# Interface changes in a nanobody designed against a bacterial ferredoxin

The binder covers a patch of loops and short helical stretches on a bacterial ferredoxin, a small iron-sulfur electron carrier. The patch combines nonpolar side chains with exposed backbone groups and a few charged residues. All structures and outcomes described here are computed predictions, and none has been tested experimentally.

Target sequence: MPDPQNRVAFNVPGRWYIDASCVNCGLCPAEVPDVFRETPDGISSYVWRQPQSPQGEAACEDMAGRCPTNSIGNDGAVAITEDAAMLPRHA

Starting nanobody (VHH): QVQLQESGGGLVQPGGSLRLSCAASGSISSIILNGWYRQAPGKQRELVAAIMSNGGTYYADSVKGRFTISRDNAKNTVYLQMNSLKPEDTAVYYCTAADILYKRRYWGQGTQVTVSS

Predicted structure:
Amino acid sequence: MPDPQNRVAFNVPGRWYIDASCVNCGLCPAEVPDVFRETPDGISSYVWRQPQSPQGEAACEDMAGRCPTNSIGNDGAVAITEDAAMLPRHA
Amino acid sequence: QVQLQESGGGLVQPGGSLRLSCAASGSISSIILNGWYRQAPGKQRELVAAIMSNGGTYYADSVKGRFTISRDNAKNTVYLQMNSLKPEDTAVYYCTAADILYKRRYWGQGTQVTVSS
């Protein structure tokens, strides 16, 4: 599951992000180049630009469902609430 | 370690067909995606087709309907069937394998495809 607290550093701020589970398979920069690029070091993908249209949002939703490592998240702008932090945590 | 060996390239006339093969050996149990890239002289590599371990596929718009990726798990071999070839398909074709355990992408040596009259 993508983790917004584990996102790769290159992501621009916003709803969409790539987290560190990415294996740089090459799929998302090929499918949605307006949003995803390979990092300069070639070890990951990242979000270089947030989607700018409903079509771009839909493309990111589709790509997130197809990412083989589930590394594309859409909760990058969700605030972490104190209620969530206070809930009991079981291993 | 994963080793990839491409074969099946060559010279073909426009409208013709070729089938590329990518045989994989080594520690392949953690491969989650196999892909085919191509690179024409002076151009960037582009992903043309991919197949995931769950069977899902990807095709670049420029090859949809003409290229088909498939995998024979018994032979540990990935195929790219290329039909209705055009001069713009001329490139070196590389197979790749993405590994979830070691978080790396392996590359073959490339095989030349030339589409010319």

Residues are numbered sequentially along each chain, not by an antibody scheme. Each round changes the binder and compares the variant with the reference, the best design up to that point. The starting nanobody is the first reference.

## Round 1: I32L+M52W

Binder I32 in CDR1 and M52 in CDR2 both rest against target P68. Under I32L+M52W, predicted binding is much worse. The variant has no reliable pose, so its contacts cannot be assigned. Shifting the branch point of one side chain while greatly enlarging the other may spoil the fit around the rigid proline ring.

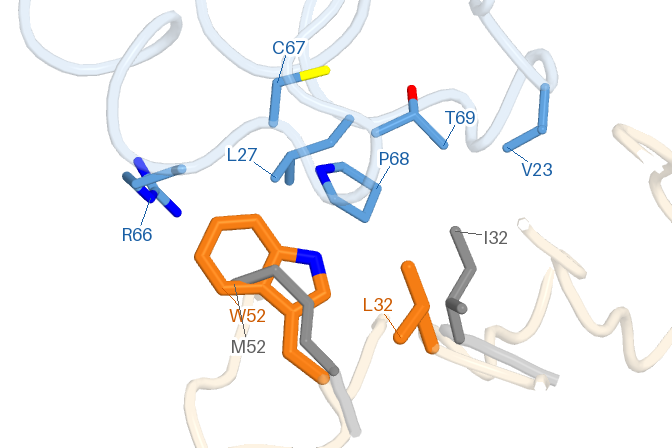
M52W and I32L near target L27, R66, P68 and T69, with old side chains gray, new ones orange and target residues blue. Only one of the repeated predictions is pictured each time, with dashes for its possible hydrogen bonds; a bond that most other predictions lack is treated as absent in the text.

## Round 2: I32F+Y58N+A98F

In the binder, I32 meets target P68, Y58 in CDR2 lies across target L27, A30 and E31, and A98 in CDR3 touches target C25. I32F+Y58N+A98F greatly weakens modelled binding. No dependable placement emerges. Asparagine offers little of the tyrosine's packing surface, and two added rings may crowd the loops.

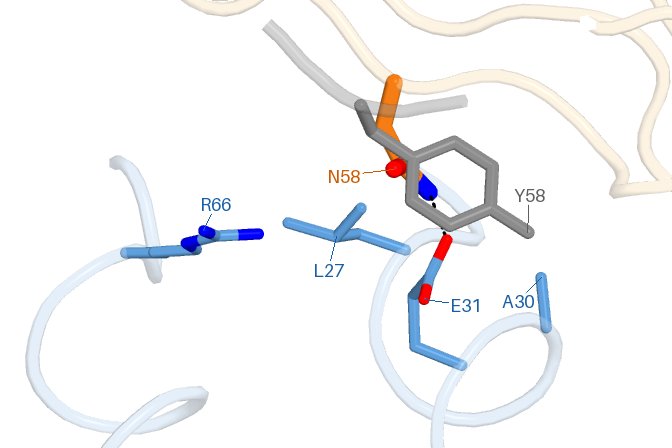
Y58N with target L27, A30, E31 and R66.

## Round 3: I32V+Y58L

Two side chains become smaller: binder I32, on target P68, and binder Y58, on the helical target residues L27, A30 and E31. In prediction, the I32V+Y58L variant falls far short of the reference. Its pose is uncertain. Both replacements are nonpolar, which suggests that hydrophobicity alone is insufficient at one or both sites.

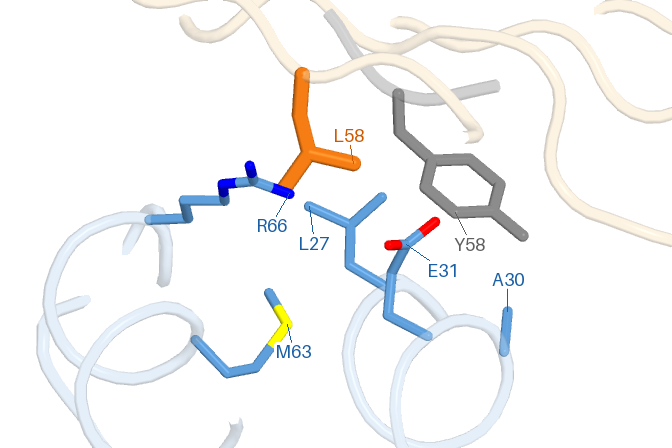
Y58L with target L27, A30, E31, M63 and R66.

## Round 4: K103T+R105N

In CDR3, K103 leans on target V23. Binder R105 hydrogen-bonds to the backbone of target N24, lies against target C25 and forms a salt bridge with target E38. The predicted effect of K103T+R105N on binding is strongly unfavorable. The binder cannot be placed with confidence. These shorter, neutral residues may lack the reach or charge needed along this target loop.

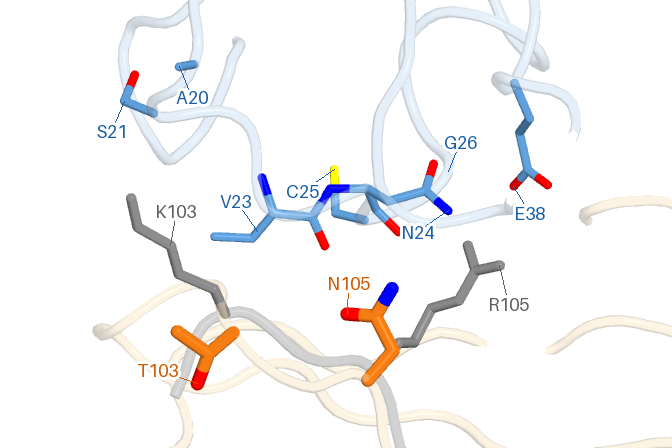
R105N and K103T, overlaid on the reference pose, with target V23, N24, C25 and E38.

## Round 5: L33A+M52V+R105V

Binder L33 in CDR1 touches target C25, binder M52 covers target P68, and binder R105 engages target N24, C25 and E38. With L33A+M52V+R105V, the binder is expected to bind far less tightly. No clear pose results. All three side chains shrink, probably reducing packing, and valine cannot supply arginine's polar interactions.

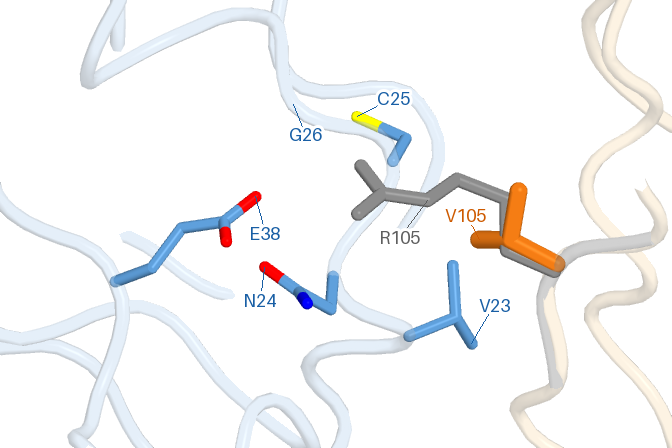
R105V, overlaid on the reference pose, with target N24, C25 and E38.

## Round 6: M52F+K103R+R105K

A ring replaces binder M52 at target P68. The basic residues trade identities at binder K103, beside target V23, and R105, beside target N24, C25 and E38. The M52F+K103R+R105K mutant looks like a large step backward in the model. Its placement is unresolved. Net charge is unchanged, so side-chain shape may matter, but the responsible change cannot be identified.

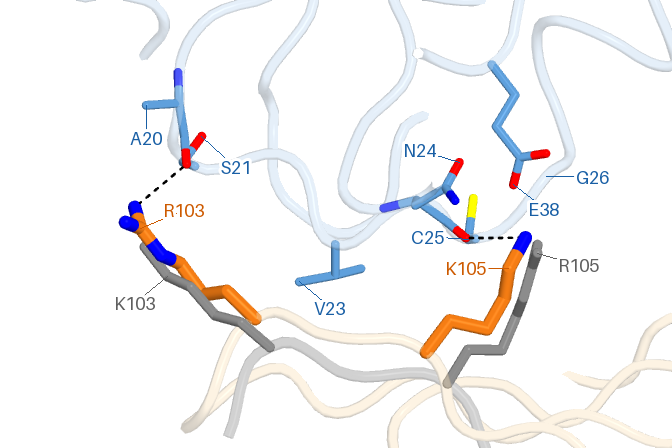
R105K and K103R with target S21, V23, N24 and E38.

## Round 7: Y58N+A98Y

Binder Y58 spans target L27, A30 and E31, while binder A98 sits against target C25. Under Y58N+A98Y, computed binding is far worse. No trustworthy pose is found. As in round 2, a ring is removed from position 58 and added at 98, so lost packing and crowding remain inseparable explanations.

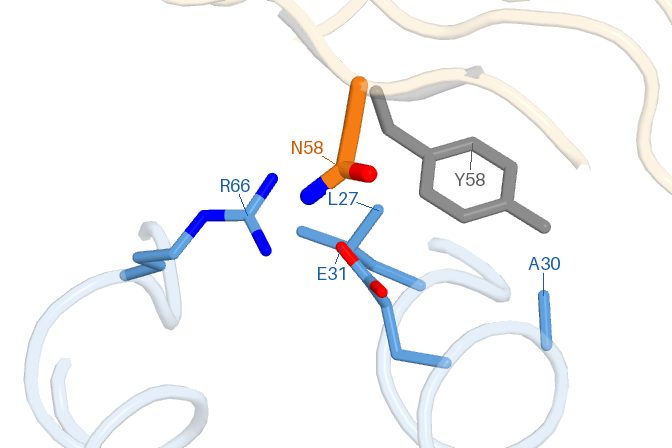
Y58N, overlaid on the reference pose, with target L27, A30 and E31.

## Round 8: Y58F+D99W

Binder Y58, on target L27, A30 and E31, loses its hydroxyl, and CDR3 residue D99, which only grazes target V23, becomes a large aromatic. Y58F+D99W weakens predicted binding. The decline is smaller than in the preceding rounds, although the pose is again uncertain. Keeping a ring at 58 may limit the damage, but either change could cause it.

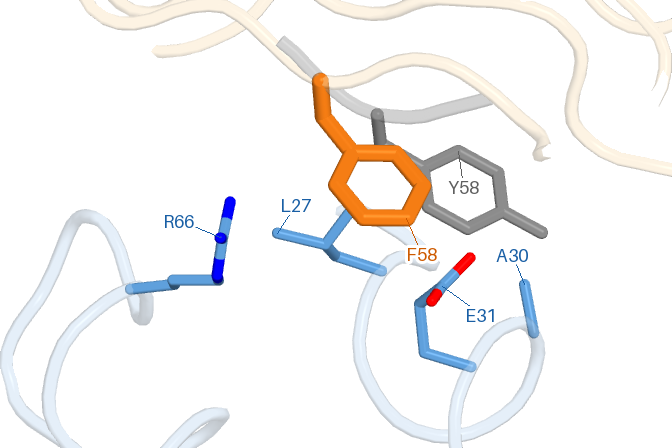
Y58F with target L27, A30, E31 and R66.

## Round 9: L33S+M52F+R105K

Binder L33 contacts target C25, binder M52 contacts target P68, and binder R105 reaches target N24, C25 and E38. The L33S+M52F+R105K variant outperforms the reference in predicted binding and replaces it.

Binder F52 now bridges target C25, L27 and P68, while binder S33 only brushes C25. Binder K105 keeps the hydrogen bond to the target N24 backbone and packs against that residue, giving up the C25 contact and the E38 salt bridge. Framework residue L47 adds target G26 to its contact with A30, and binder A98 shifts from target C25 to V23.

Round 6 also contains M52F and R105K, so the difference lies in adding L33S, retaining K103, or both. One possibility is that the small serine leaves room for the phenyl ring to cover a broader nonpolar patch.

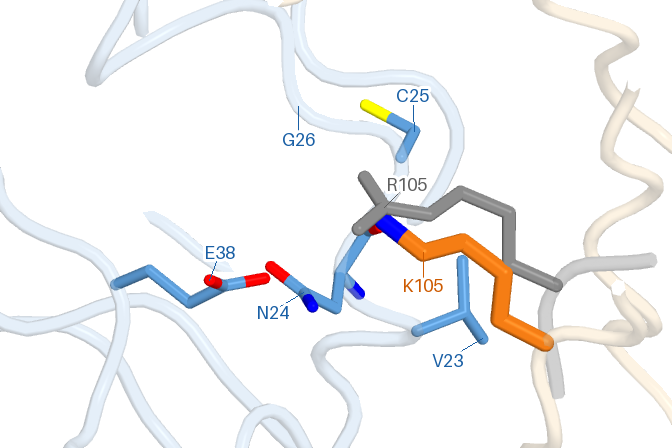
R105K with target V23, N24, C25, G26 and E38.

## Round 10: S33M+K103M+K105S

In the new reference, binder S33 grazes target C25, binder K103 skims target A20, S21 and V23, and binder K105 bonds to the target N24 backbone. For S33M+K103M+K105S, the computed verdict on binding is strongly unfavorable. No settled pose is obtained. Methionine at 33 may crowd binder F52, and removing both lysines takes away two hydrogen-bond donors with long reach.

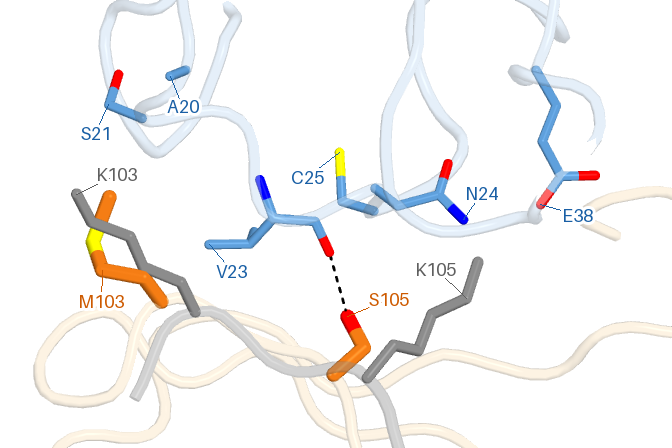
K105S and K103M with target A20, S21, V23 and N24.

## Round 11: I32V+Y58W

Binder I32 rests on target P68, and binder Y58 covers target L27, A30 and E31. With I32V+Y58W, the binder is predicted to bind less tightly. Binder W58 still lies on target L27 and A30 and hydrogen-bonds to E31, but binder V32 loses target P68 and only skims V23 and T69. Binder I100 gains target V23, and binder K103 bonds to the target A20 backbone. The lost proline packing may outweigh these additions, though a cost from tryptophan is not excluded.

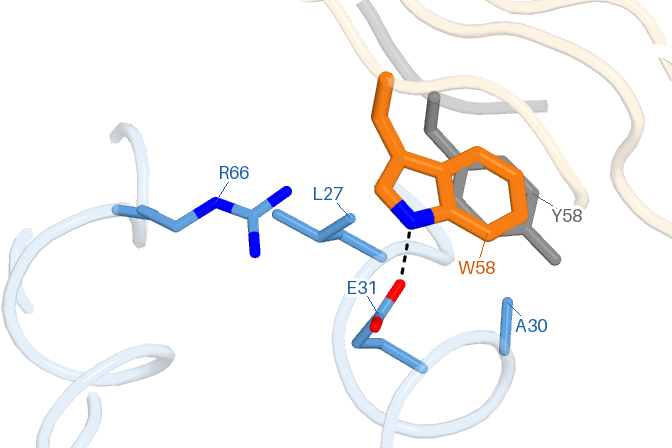
Y58W with target L27, A30, E31 and R66.

## Round 12: S33H+D99W

Rings replace two binder residues with marginal contacts, S33 at target C25 and D99 at target V23. Judged by predicted binding, the S33H+D99W mutant is a major step backward. Its pose is unreliable. A light contact evidently need not mean spare room, and either ring could disturb neighboring binder residues.

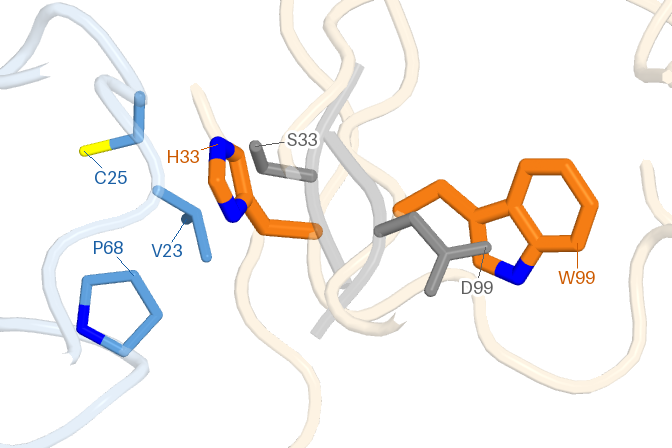
S33H and D99W with target V23, C25 and P68.

## Round 13: F52Y+Y58R

Binder F52 covers target C25, L27 and P68, and binder Y58 covers target L27, A30 and E31. Under F52Y+Y58R, modelled binding is much worse. No convincing pose remains. Arginine could in principle pair with target E31, but both changes bring more polar groups to a largely nonpolar surface.

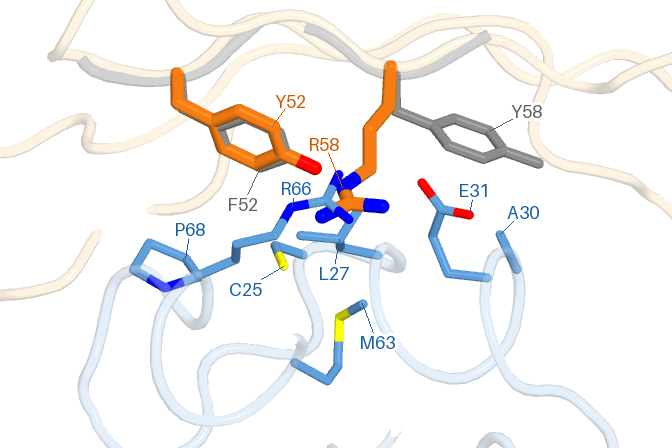
Y58R and F52Y, overlaid on the reference pose, with target C25, L27, A30, E31 and P68.

## Round 14: F52H+Y58L+D99E

Binder F52 and Y58 share target L27 and extend toward P68 and E31, respectively, while binder D99 brushes target V23. F52H+Y58L+D99E sharply weakens predicted binding. The binder's position is undetermined. Histidine is smaller and more polar than phenylalanine, and leucine lacks a flat face, so coverage of target L27 may suffer from both sides.

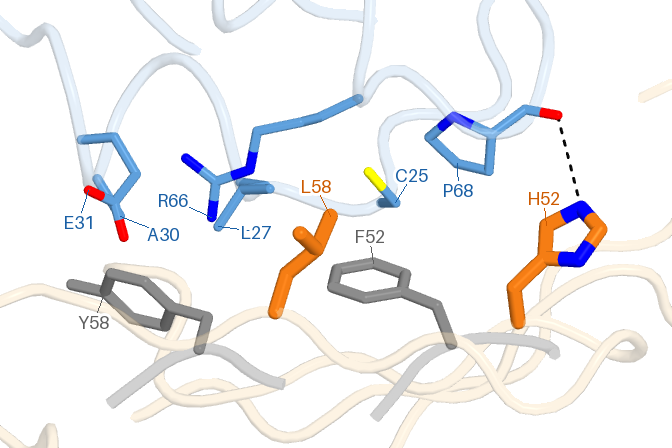
Y58L and F52H with target C25, L27, A30, E31 and P68.

## Round 15: F52Y+K103Y

Tyrosine replaces both binder F52, on target C25, L27 and P68, and binder K103, lightly touching target A20, S21 and V23. The F52Y+K103Y variant's computed binding falls well below that of the reference. No secure pose is available. A hydroxyl at 52 may be buried without a partner, and a ring at 103 may fit less easily than flexible lysine.

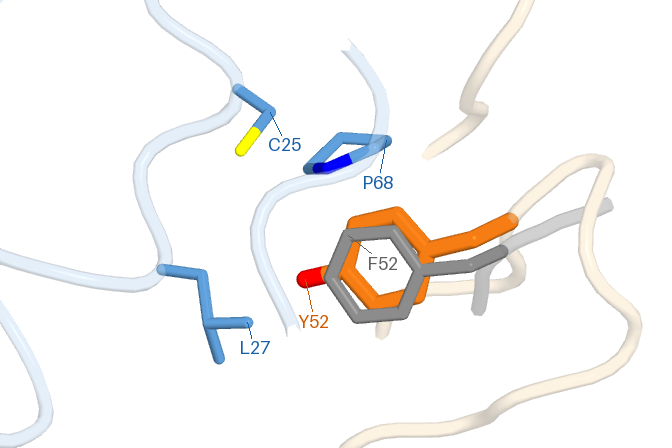
F52Y with target C25, L27 and P68.

## Round 16: F52Y+K103W

The same binder positions change, F52 over target C25, L27 and P68 and K103 beside target A20, S21 and V23, this time with tryptophan at 103. The predicted effect of F52Y+K103W on binding is strongly unfavorable. The pose is again indeterminate. F52Y is common to this loss and those of rounds 13 and 15, which implicates its hydroxyl without isolating it.

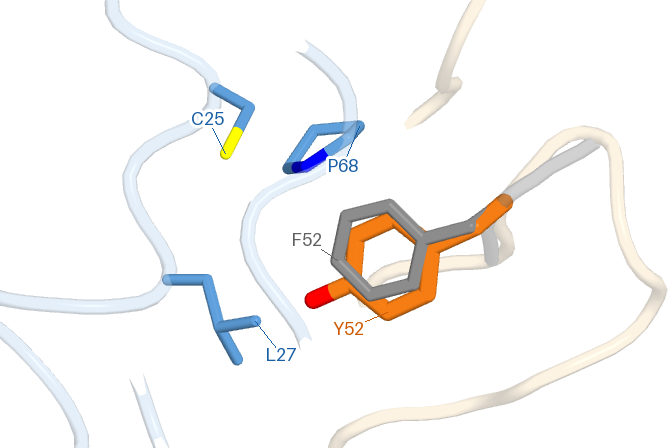
F52Y, overlaid on the reference pose, with target C25, L27 and P68.

## Round 17: D99E+I100F

In CDR3, D99 grazes target V23 and I100 lies against target T69. With D99E+I100F, the binder is expected to bind more tightly, and this variant becomes the reference. Binder E99 and F100 both touch target V23 only lightly, and position 100 leaves T69. Binder K103 now packs against target S21. The changed residues' contacts do not explain the gain, which may reflect an adjustment of the loop.

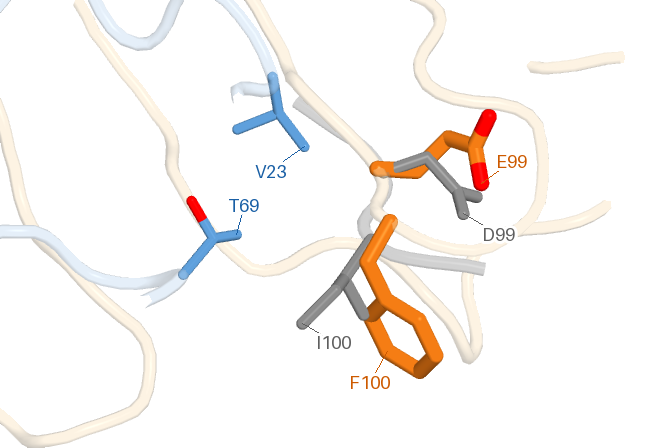
I100F and D99E with target V23 and T69.

## Round 18: T57S+F100Y

Binder T57 in CDR2 makes only glancing contact with target R66, as binder F100 does with target V23. In predicted binding, the T57S+F100Y mutant looks like an improvement, and it becomes the reference. The backbone of binder S57 hydrogen-bonds to target R66, as that of T57 does in the starting design, while binder Y100 still only brushes target V23. Removing a methyl may ease the backbone's approach, but the two changes are not tested separately.

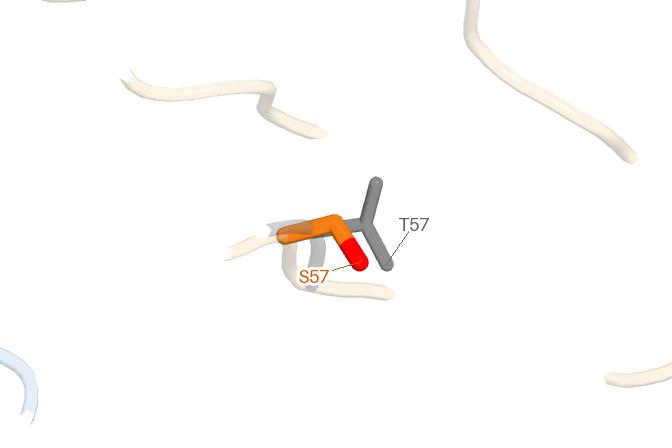
T57S, with no target residue near enough to be drawn.

## The resulting design

The best design, from round 18, carries L33S+M52F+T57S+D99E+I100Y+R105K. It has a confidently modelled interface and is predicted to bind far better than the starting nanobody.

Final nanobody: QVQLQESGGGLVQPGGSLRLSCAASGSISSIISNGWYRQAPGKQRELVAAIFSNGGSYYADSVKGRFTISRDNAKNTVYLQMNSLKPEDTAVYYCTAAEYLYKRKYWGQGTQVTVSS

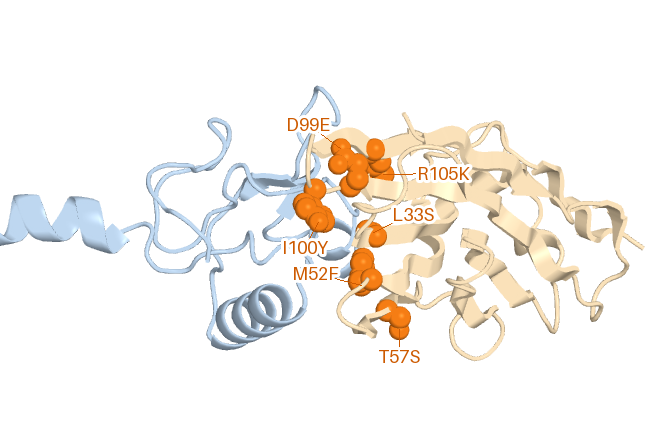
The whole final complex, with the target pale blue, the binder pale orange and side chains that differ from the start as orange spheres.

## What this target favors

The predictions favor a closely fitted nonpolar center. Binder F52 spans target C25, L27 and P68, binder I32 meets target P68 and T69, and binder Y58 covers target L27, A30 and E31. Binder L47 adds target G26 and A30, and the small binder A98 sits against target V23.

Around this center, the predictions favor hydrogen bonds that involve backbone groups. Binder K103 and K105, both long and flexible, reach the backbones of target A20 and N24 and pack against S21 and N24, respectively. The backbone of binder S57 engages target R66. The salt bridge to target E38 appears dispensable. A small serine at binder position 33 accompanies F52, while glutamate at 99 and tyrosine at 100 suit the fringe.

The predictions argue against replacing binder I32, Y58 or K103, placing polar or oversized rings at 52, shortening 105 to a neutral residue, or adding bulk at 33 or 98 or tryptophan at 99. Every round combines changes, so these preferences are inferences about combinations, and none is established for a single position.